The target is an Spx/MgsR family RNA polymerase-binding regulatory protein from Lactococcus.

Target sequence: MIKVFVKPGSGSCRSAIKWFKKLDIPFQLIQLKDLSKEDLIHILSLTDQGVNQLITQNRGNSSAKGYQVRKHMDESASFDDLLELIRAHPETIKAPIITDEHKLLIGYNDEEIRTFIPRIKRDLQWQQFLH

Starting nanobody, numbered sequentially along the chain: EVQLVESGGGLVQTGGSLRLSCTASGSISRFLIMGWYRQVPGTQYELVAGIDFLDDIKYEDSVKGRFTISRDNAKNTLYLQMNSLKPEDTGMYYCAGLTEDDDDPSWGQGTQVTVSS

A model of the two together, with the target as the first chain:
Amino acid sequence: MIKVFVKPGSGSCRSAIKWFKKLDIPFQLIQLKDLSKEDLIHILSLTDQGVNQLITQNRGNSSAKGYQVRKHMDESASFDDLLELIRAHPETIKAPIITDEHKLLIGYNDEEIRTFIPRIKRDLQWQQFLH
Amino acid sequence: EVQLVESGGGLVQTGGSLRLSCTASGSISRFLIMGWYRQVPGTQYELVAGIDFLDDIKYEDSVKGRFTISRDNAKNTLYLQMNSLKPEDTGMYYCAGLTEDDDDPSWGQGTQVTVSS
């Protein structure tokens, strides 16, 4: 099941949602403020660098809150506390976050998002090309 | 509007090699599938080779092992390396590409390949 994790006010999140809807690809839309523990575990299991890969590098206001999320990880505080910090400060998280069982895409990229096209649709695209 | 432009065609003797190039007015990364078709005038168009965005490749059986399709996104160019050319490979070669937005491929103008005995 493809899951798309989003935050308010993000053009990249809107672009990803529009792309999946345009191609009629089923997905579950999830607000970062409603992030589940199971979903966070799955997202992090697909990262190379843990929560640091998810935190925005924005200059200014988001940097201090992103530091608090990183500091929480360094201090080995409970996973539930980390989850609550992310839910409380979704602006500190790069979005959209797009997952299936094996793949992770952070941010909207019109080339990489194509890795989520199902085989049946890719077969149709080849038929369109060949005819 | 994306335009495709082929180059690299010409006259070559049997057993020779040519490298065809195709450039796009926009980024080639926007294509789900790109490829090469060929036609002898008065015959049907024939797929020569295609490559998709996952680098899955299809070749027409008569060119397998002799032709290689590739793309270089940094140079914005699709290539067809044609080795061990035969007179049967003679024809007009067209670059084609399919985007997410279109139901049909876009085509270039073609480049002539002539293989002499």

All structures and changes in binding described here are computed, not measured.

## Round 1

We evaluate Asp52Lys with Leu54Met, and this binder is predicted to bind far more weakly than the starting design. In the parent's CDR2, Asp52 hydrogen-bonds to target Trp126, and Leu54 rests against target Arg122. The variant has no reliable pose. Lysine may be unwelcome near that arginine, but the substitutions are not tested separately.

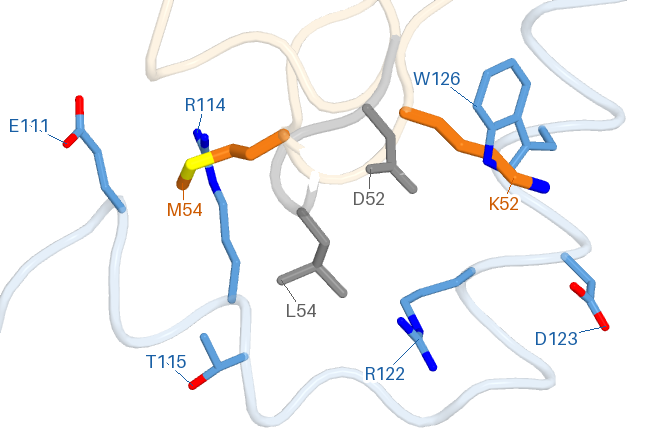
Asp52Lys and Leu54Met, laid onto the parent's pose near target Arg122 and Trp126, with old side chains gray, new ones orange and target residues blue. Here and below, any dashes link polar atoms that lie close in one sampled model; the description keeps to bonds found in a majority of the models.

## Round 2

The predicted outcome for Met34Ser, compared with the parent sequence, is a gain. Both side chains at this CDR1 position only graze target Phe129. Elsewhere, binder Leu47 now packs against Phe129, and binder Asp103 forms a backbone hydrogen bond with target Gln128, although binder Arg30 comes close to the like-charged target Arg114. The benefit is probably indirect. Ser34 is carried forward.

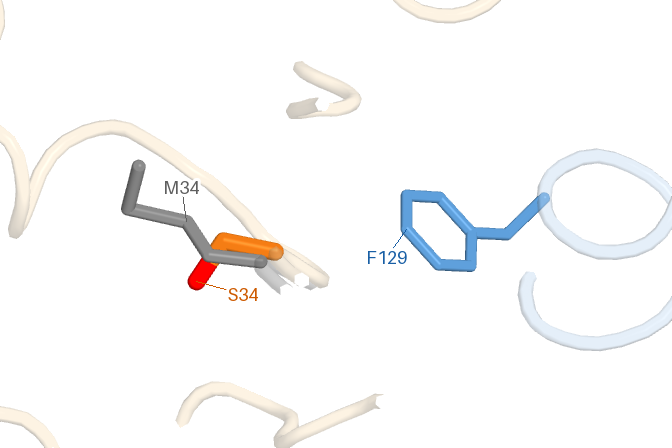
Met34Ser beside target Phe129.

## Round 3

Next is Glu100Asp in CDR3, whose predicted binding is weaker than the parent's. Glu100 hydrogen-bonds to target Trp19, packs against target Leu23 and forms a salt bridge with target Arg114. Aspartate keeps the Trp19 and Leu23 contacts but loses the bridge here, and binder Leu32 loses its packing on target Gln125. The same charge on a shorter side chain seems to fit less well.

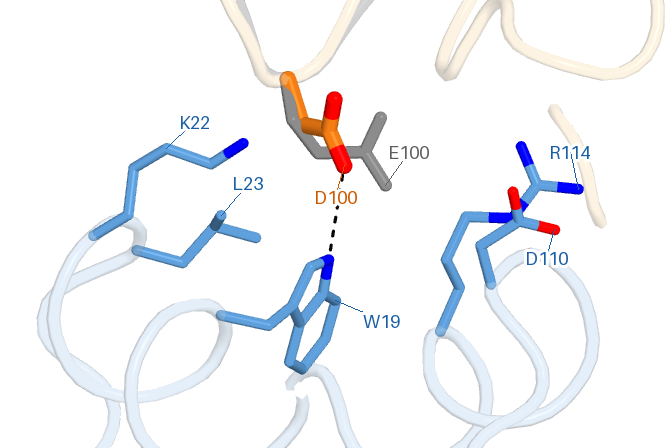
Glu100Asp among target Trp19, Leu23 and Arg114.

## Round 4

With Gly50Arg, predicted affinity falls far below the parent's. Gly50, in CDR2, makes only glancing contact with target Trp126 and Phe129, and the variant cannot be placed with confidence. There is probably too little room beside these rings for a long, charged side chain.

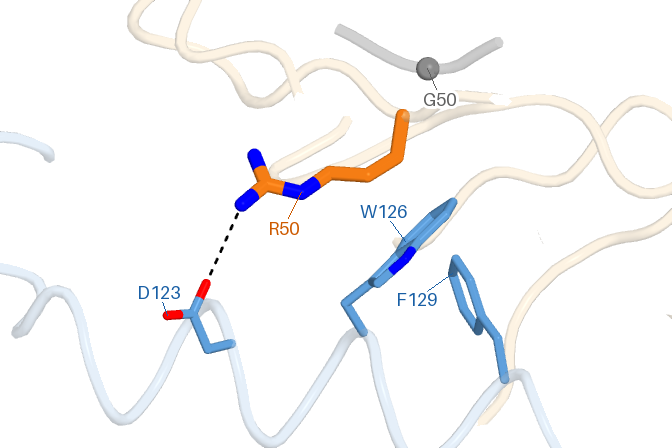
Gly50Arg near target Trp126 and Phe129.

## Round 5

We evaluate Ser27Thr, Leu32Met, Gly50Asn and Asp103Glu together, and the binder is predicted to bind much more weakly. In the parent, Ser27 has no stable target contact, Leu32 packs against target Arg114 and Gln125, and Asp103 hydrogen-bonds to target Gln128. No dependable pose emerges. Round 4 makes the replacement of Gly50 a suspect, without proving it responsible.

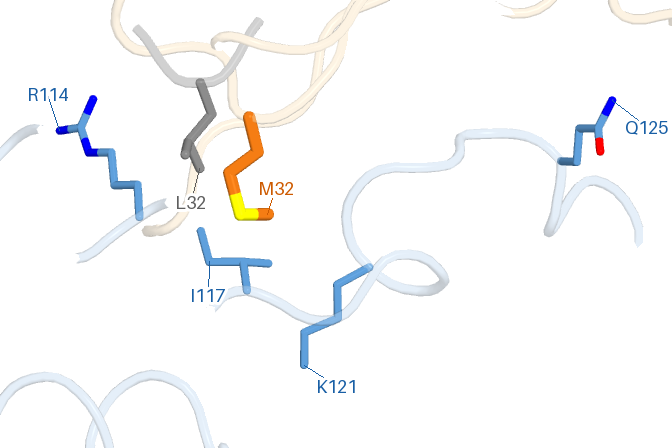
Leu32Met near target Arg114 and Gln125.

## Round 6

The computed outcome for Arg30Pro with Gly50Arg is a large loss, and the pose is uncertain. Arg30, in CDR1, makes a backbone hydrogen bond with target Arg114, which proline could disturb. However, Gly50Arg causes a large loss alone, so we learn little about position 30.

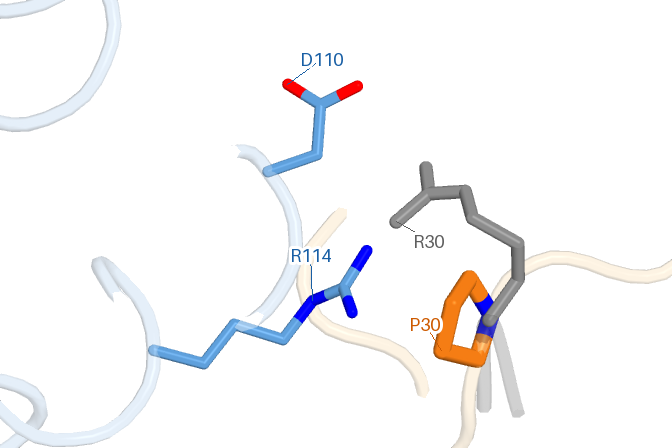
Arg30Pro near target Asp110 and Arg114.

## Round 7

Here we assess Gly35Ala, Phe53Trp, Leu98Phe and Pro105Phe, and predicted binding is far weaker than the parent's. Binder Gly35, Leu98 and Pro105 all border target Phe129, while binder Phe53 lies against target Arg114, Ile117 and Arg122. Every substitution adds bulk, and the model finds no convincing pose. Crowding around Phe129 is plausible, but no single change can be blamed.

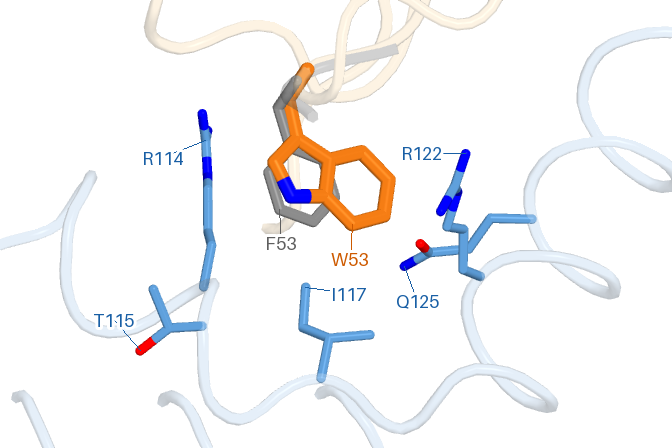
Phe53Trp near target Arg114, Ile117 and Arg122.

## Round 8

With Lys58Arg in CDR2, predicted affinity roughly matches the parent's. Both side chains pack against target Trp126, and both are long and positively charged, so they appear interchangeable here. The parent keeps Lys58.

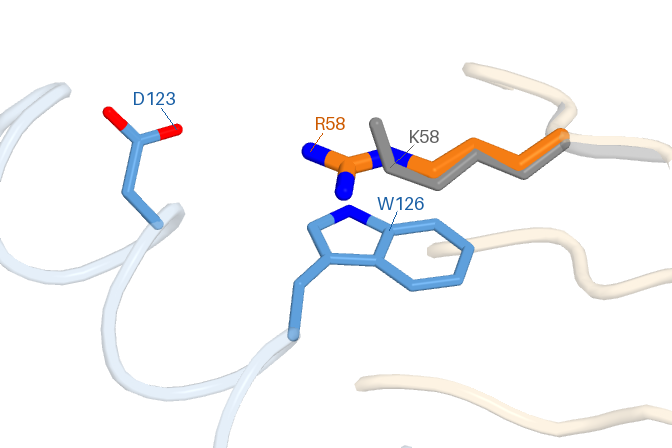
Lys58Arg beside target Trp126.

## Round 9

We evaluate Ile33Trp, Lys58Ile, Ala96Val and Glu100Trp, and this binder is expected to bind far more weakly. Binder Ile33 sits against target Gln125, Trp126 and Phe129, with Lys58 on Trp126 and Ala96 on Phe129. The variant has no trustworthy pose. Larger residues may overfill this patch, and Trp100 cannot form glutamate's salt bridge with target Arg114, but these effects cannot be separated.

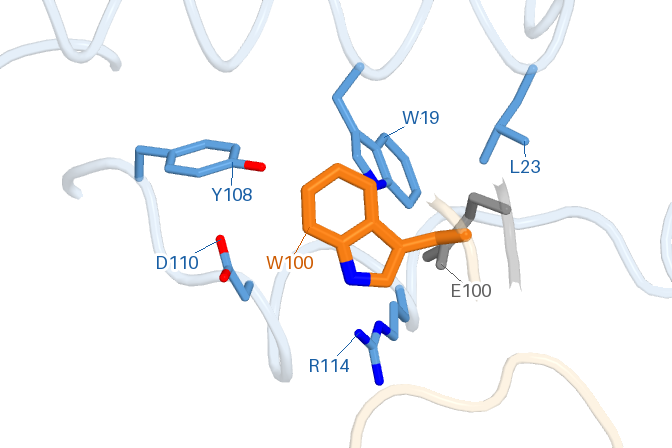
Glu100Trp near target Trp19, Leu23 and Arg114.

## Round 10

For Ser34Tyr, Asp56Pro, Ala96Val and Asp101Asn together, the predicted outcome is a large loss. In the parent, Ser34 and Ala96 adjoin target Phe129, Asp56 brushes target Trp126, and Asp101 forms a salt bridge with target Lys22. The variant's placement is unresolved. Added bulk near Phe129, a constrained CDR2 backbone and the missing charge at 101 could each contribute.

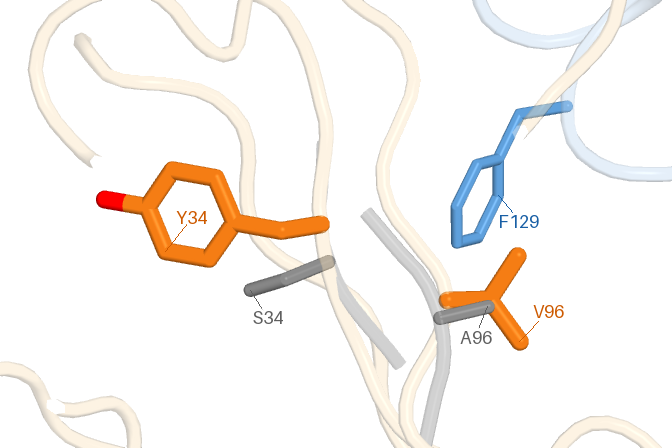
Ala96Val and Ser34Tyr near target Phe129.

## Round 11

The variant assessed here is Lys58Val, and its modelled binding is weaker than the parent's. Valine still packs against target Trp126, while binder Glu100 leaves target Leu23 and gains a salt bridge with target Lys22. These contacts do not clearly explain the loss. Together with round 8, the result suggests that position 58 prefers length, positive charge or both.

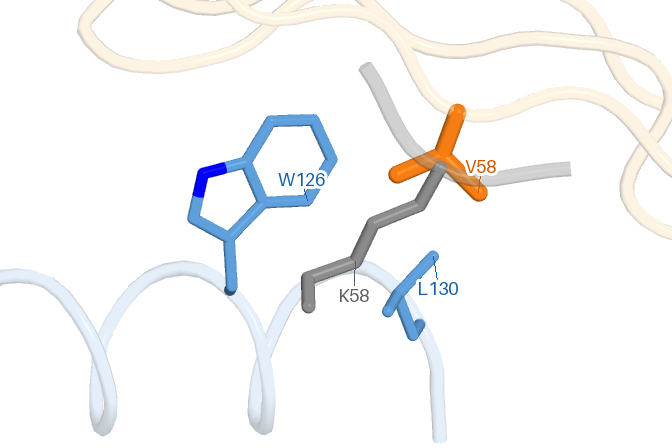
Lys58Val near target Trp126 and Leu130.

## Round 12

With Asp103Pro in CDR3, computed affinity is about level with the parent's. The backbone hydrogen bond to target Gln128 gives way to a faint contact, so that bond appears dispensable. The parent keeps Asp103.

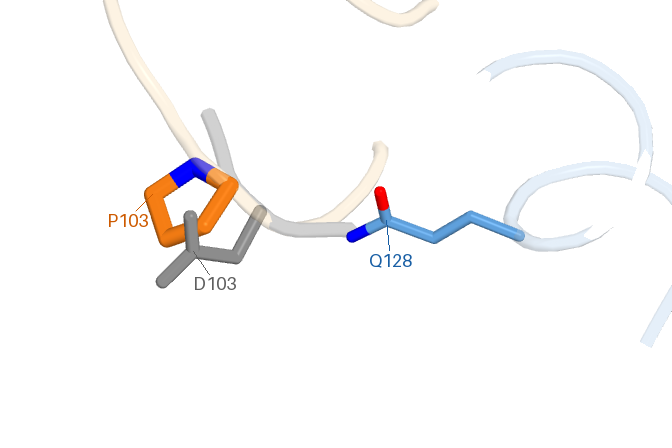
Asp103Pro beside target Gln128.

## Round 13

We evaluate Phe53Trp with Leu54Asp, and this binder is predicted to bind more strongly than the parent. Trp53 keeps phenylalanine's packing against target Arg114, Ile117 and Arg122, and its larger ring also reaches target Thr115. Asp54 still rests on Arg122 but adds a salt bridge that leucine cannot make. Binder Arg30 also no longer sits close to the charge of Arg114.

Either substitution could supply the gain, and both are carried forward. Trp53 is evidently acceptable in this setting, so the loss in round 7 probably involves the other changes made there.

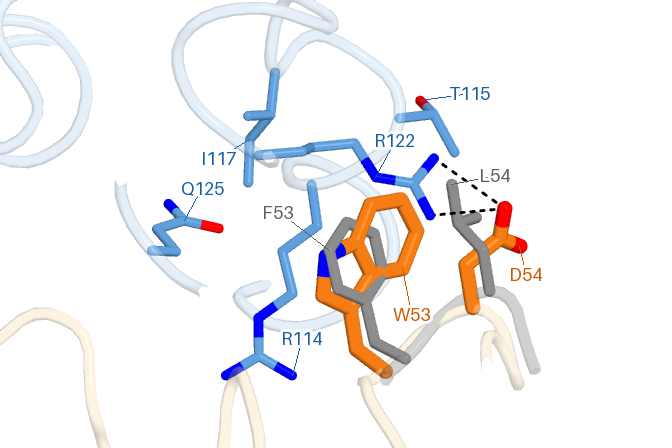
Phe53Trp and Leu54Asp near target Arg114, Thr115, Ile117 and Arg122.

## Round 14

The predicted outcome for Leu32Ser with Ile51Val is a loss. Leu32 packs against target Arg114 and Gln125, which serine hardly reaches, and binder Glu100 loses its hydrogen bond to target Trp19. Position 51 only skims target Trp126 before and after. The lost leucine packing is therefore the likelier cause, although it is not isolated.

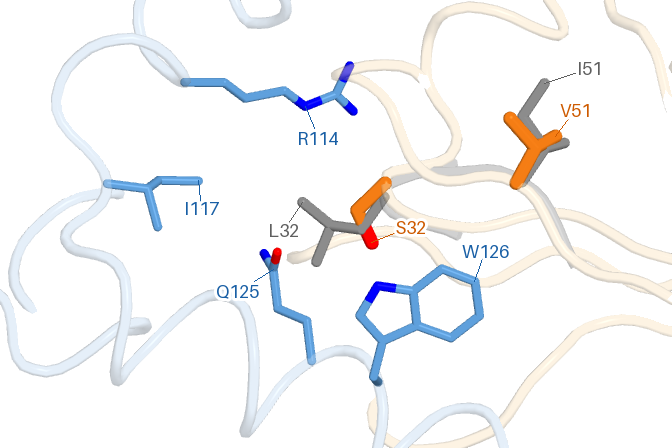
Leu32Ser and Ile51Val near target Arg114, Gln125 and Trp126.

## Round 15

Now we assess Ser34Met, Trp53Phe, Asp54Leu and Glu100Asp, and predicted binding is far weaker than the parent's. This undoes the substitutions from rounds 2 and 13. The binder loses its packing on target Thr115, the bridge from position 54 to target Arg122, and the contact of its Leu47 with target Phe129. Asp100 packs less against target Trp19 but keeps the salt bridge to target Arg114, so aspartate can reach that arginine, and reach alone may not explain round 3.

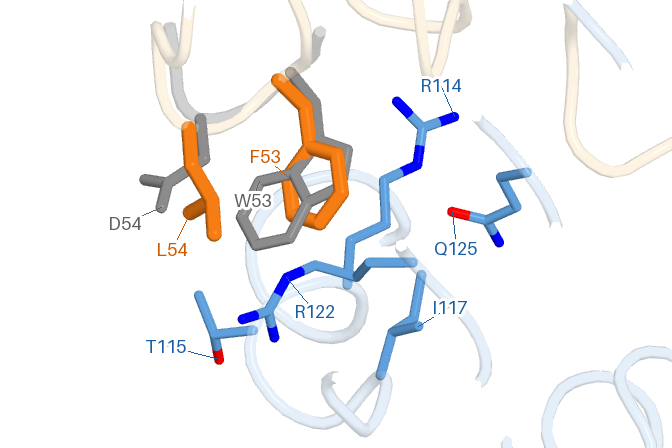
Trp53Phe and Asp54Leu near target Arg114, Thr115 and Arg122.

## Round 16

With Arg30Tyr, Asp56Glu, Leu98Ile and Thr99Ser, predicted affinity rises above the parent's. In this parent, Asp56 forms a salt bridge with target Arg122. The longer Glu56 keeps it, adds a bridge to target Arg119, and both hydrogen-bonds to and packs against target Trp126.

Tyr30 preserves the backbone hydrogen bond to target Arg114, and position 99 still has no lasting target contact. Ile98 stays on target Phe129 but leaves target Gln128, while binder Ala96 and Pro105 lose their packing on Phe129. Glu56 offers the clearest explanation, though it is not tested alone. All four substitutions are kept.

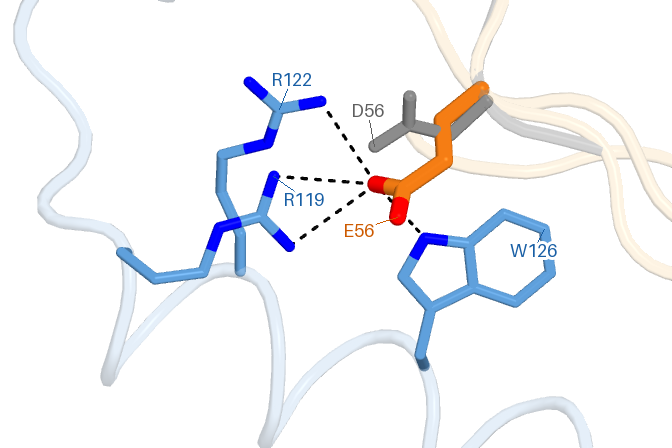
Asp56Glu near target Arg119, Arg122 and Trp126.

## What the predictions favor

The best design comes from round 16 and carries Arg30Tyr, Met34Ser, Phe53Trp, Leu54Asp, Asp56Glu, Leu98Ile and Thr99Ser. It has a confidently modelled interface and is predicted to bind far more strongly than the starting nanobody.

Final sequence: EVQLVESGGGLVQTGGSLRLSCTASGSISYFLISGWYRQVPGTQYELVAGIDWDDEIKYEDSVKGRFTISRDNAKNTLYLQMNSLKPEDTGMYYCAGISEDDDDPSWGQGTQVTVSS

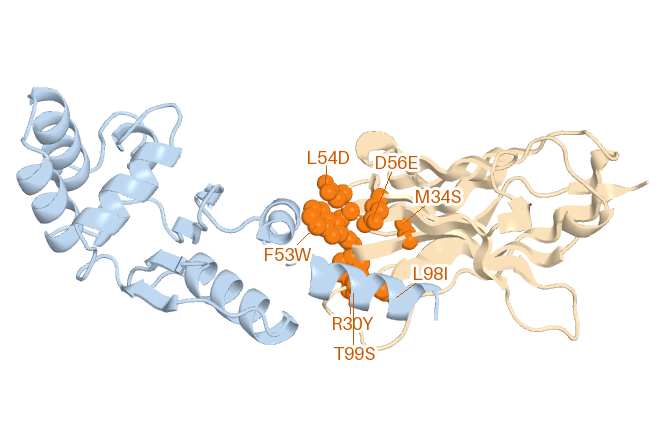
The final complex, with the target pale blue, the binder pale orange and side chains that differ from the start shown as orange spheres.

The predictions favor acidic binder residues facing the target's arginines. Asp52, Asp54 and Glu56 gather around target Arg122, with Glu56 also reaching target Arg119. At binder position 100, glutamate is preferred to aspartate between target Trp19, Leu23 and Arg114. Binder residues 29 to 31 hold Arg114 through backbone hydrogen bonds, and Ser29 also bonds to target Glu111.

Packing completes the interface. The models favor a large aromatic at binder position 53 against target Arg114, Thr115, Ile117 and Arg122, with leucine nearby at 32. Binder Ile33, Tyr37, Leu47 and Ile98 supply nonpolar surface around target Phe129, and Tyr37 also hydrogen-bonds to its backbone. Lysine or arginine suits binder position 58 on target Trp126.

The predictions argue for keeping Gly50 and a small residue at 34, and against shortening side chains at 58 or 100. On evidence from combined substitutions only, they also discourage shrinking Leu32, placing positive charge at 52 and adding bulk around target Phe129.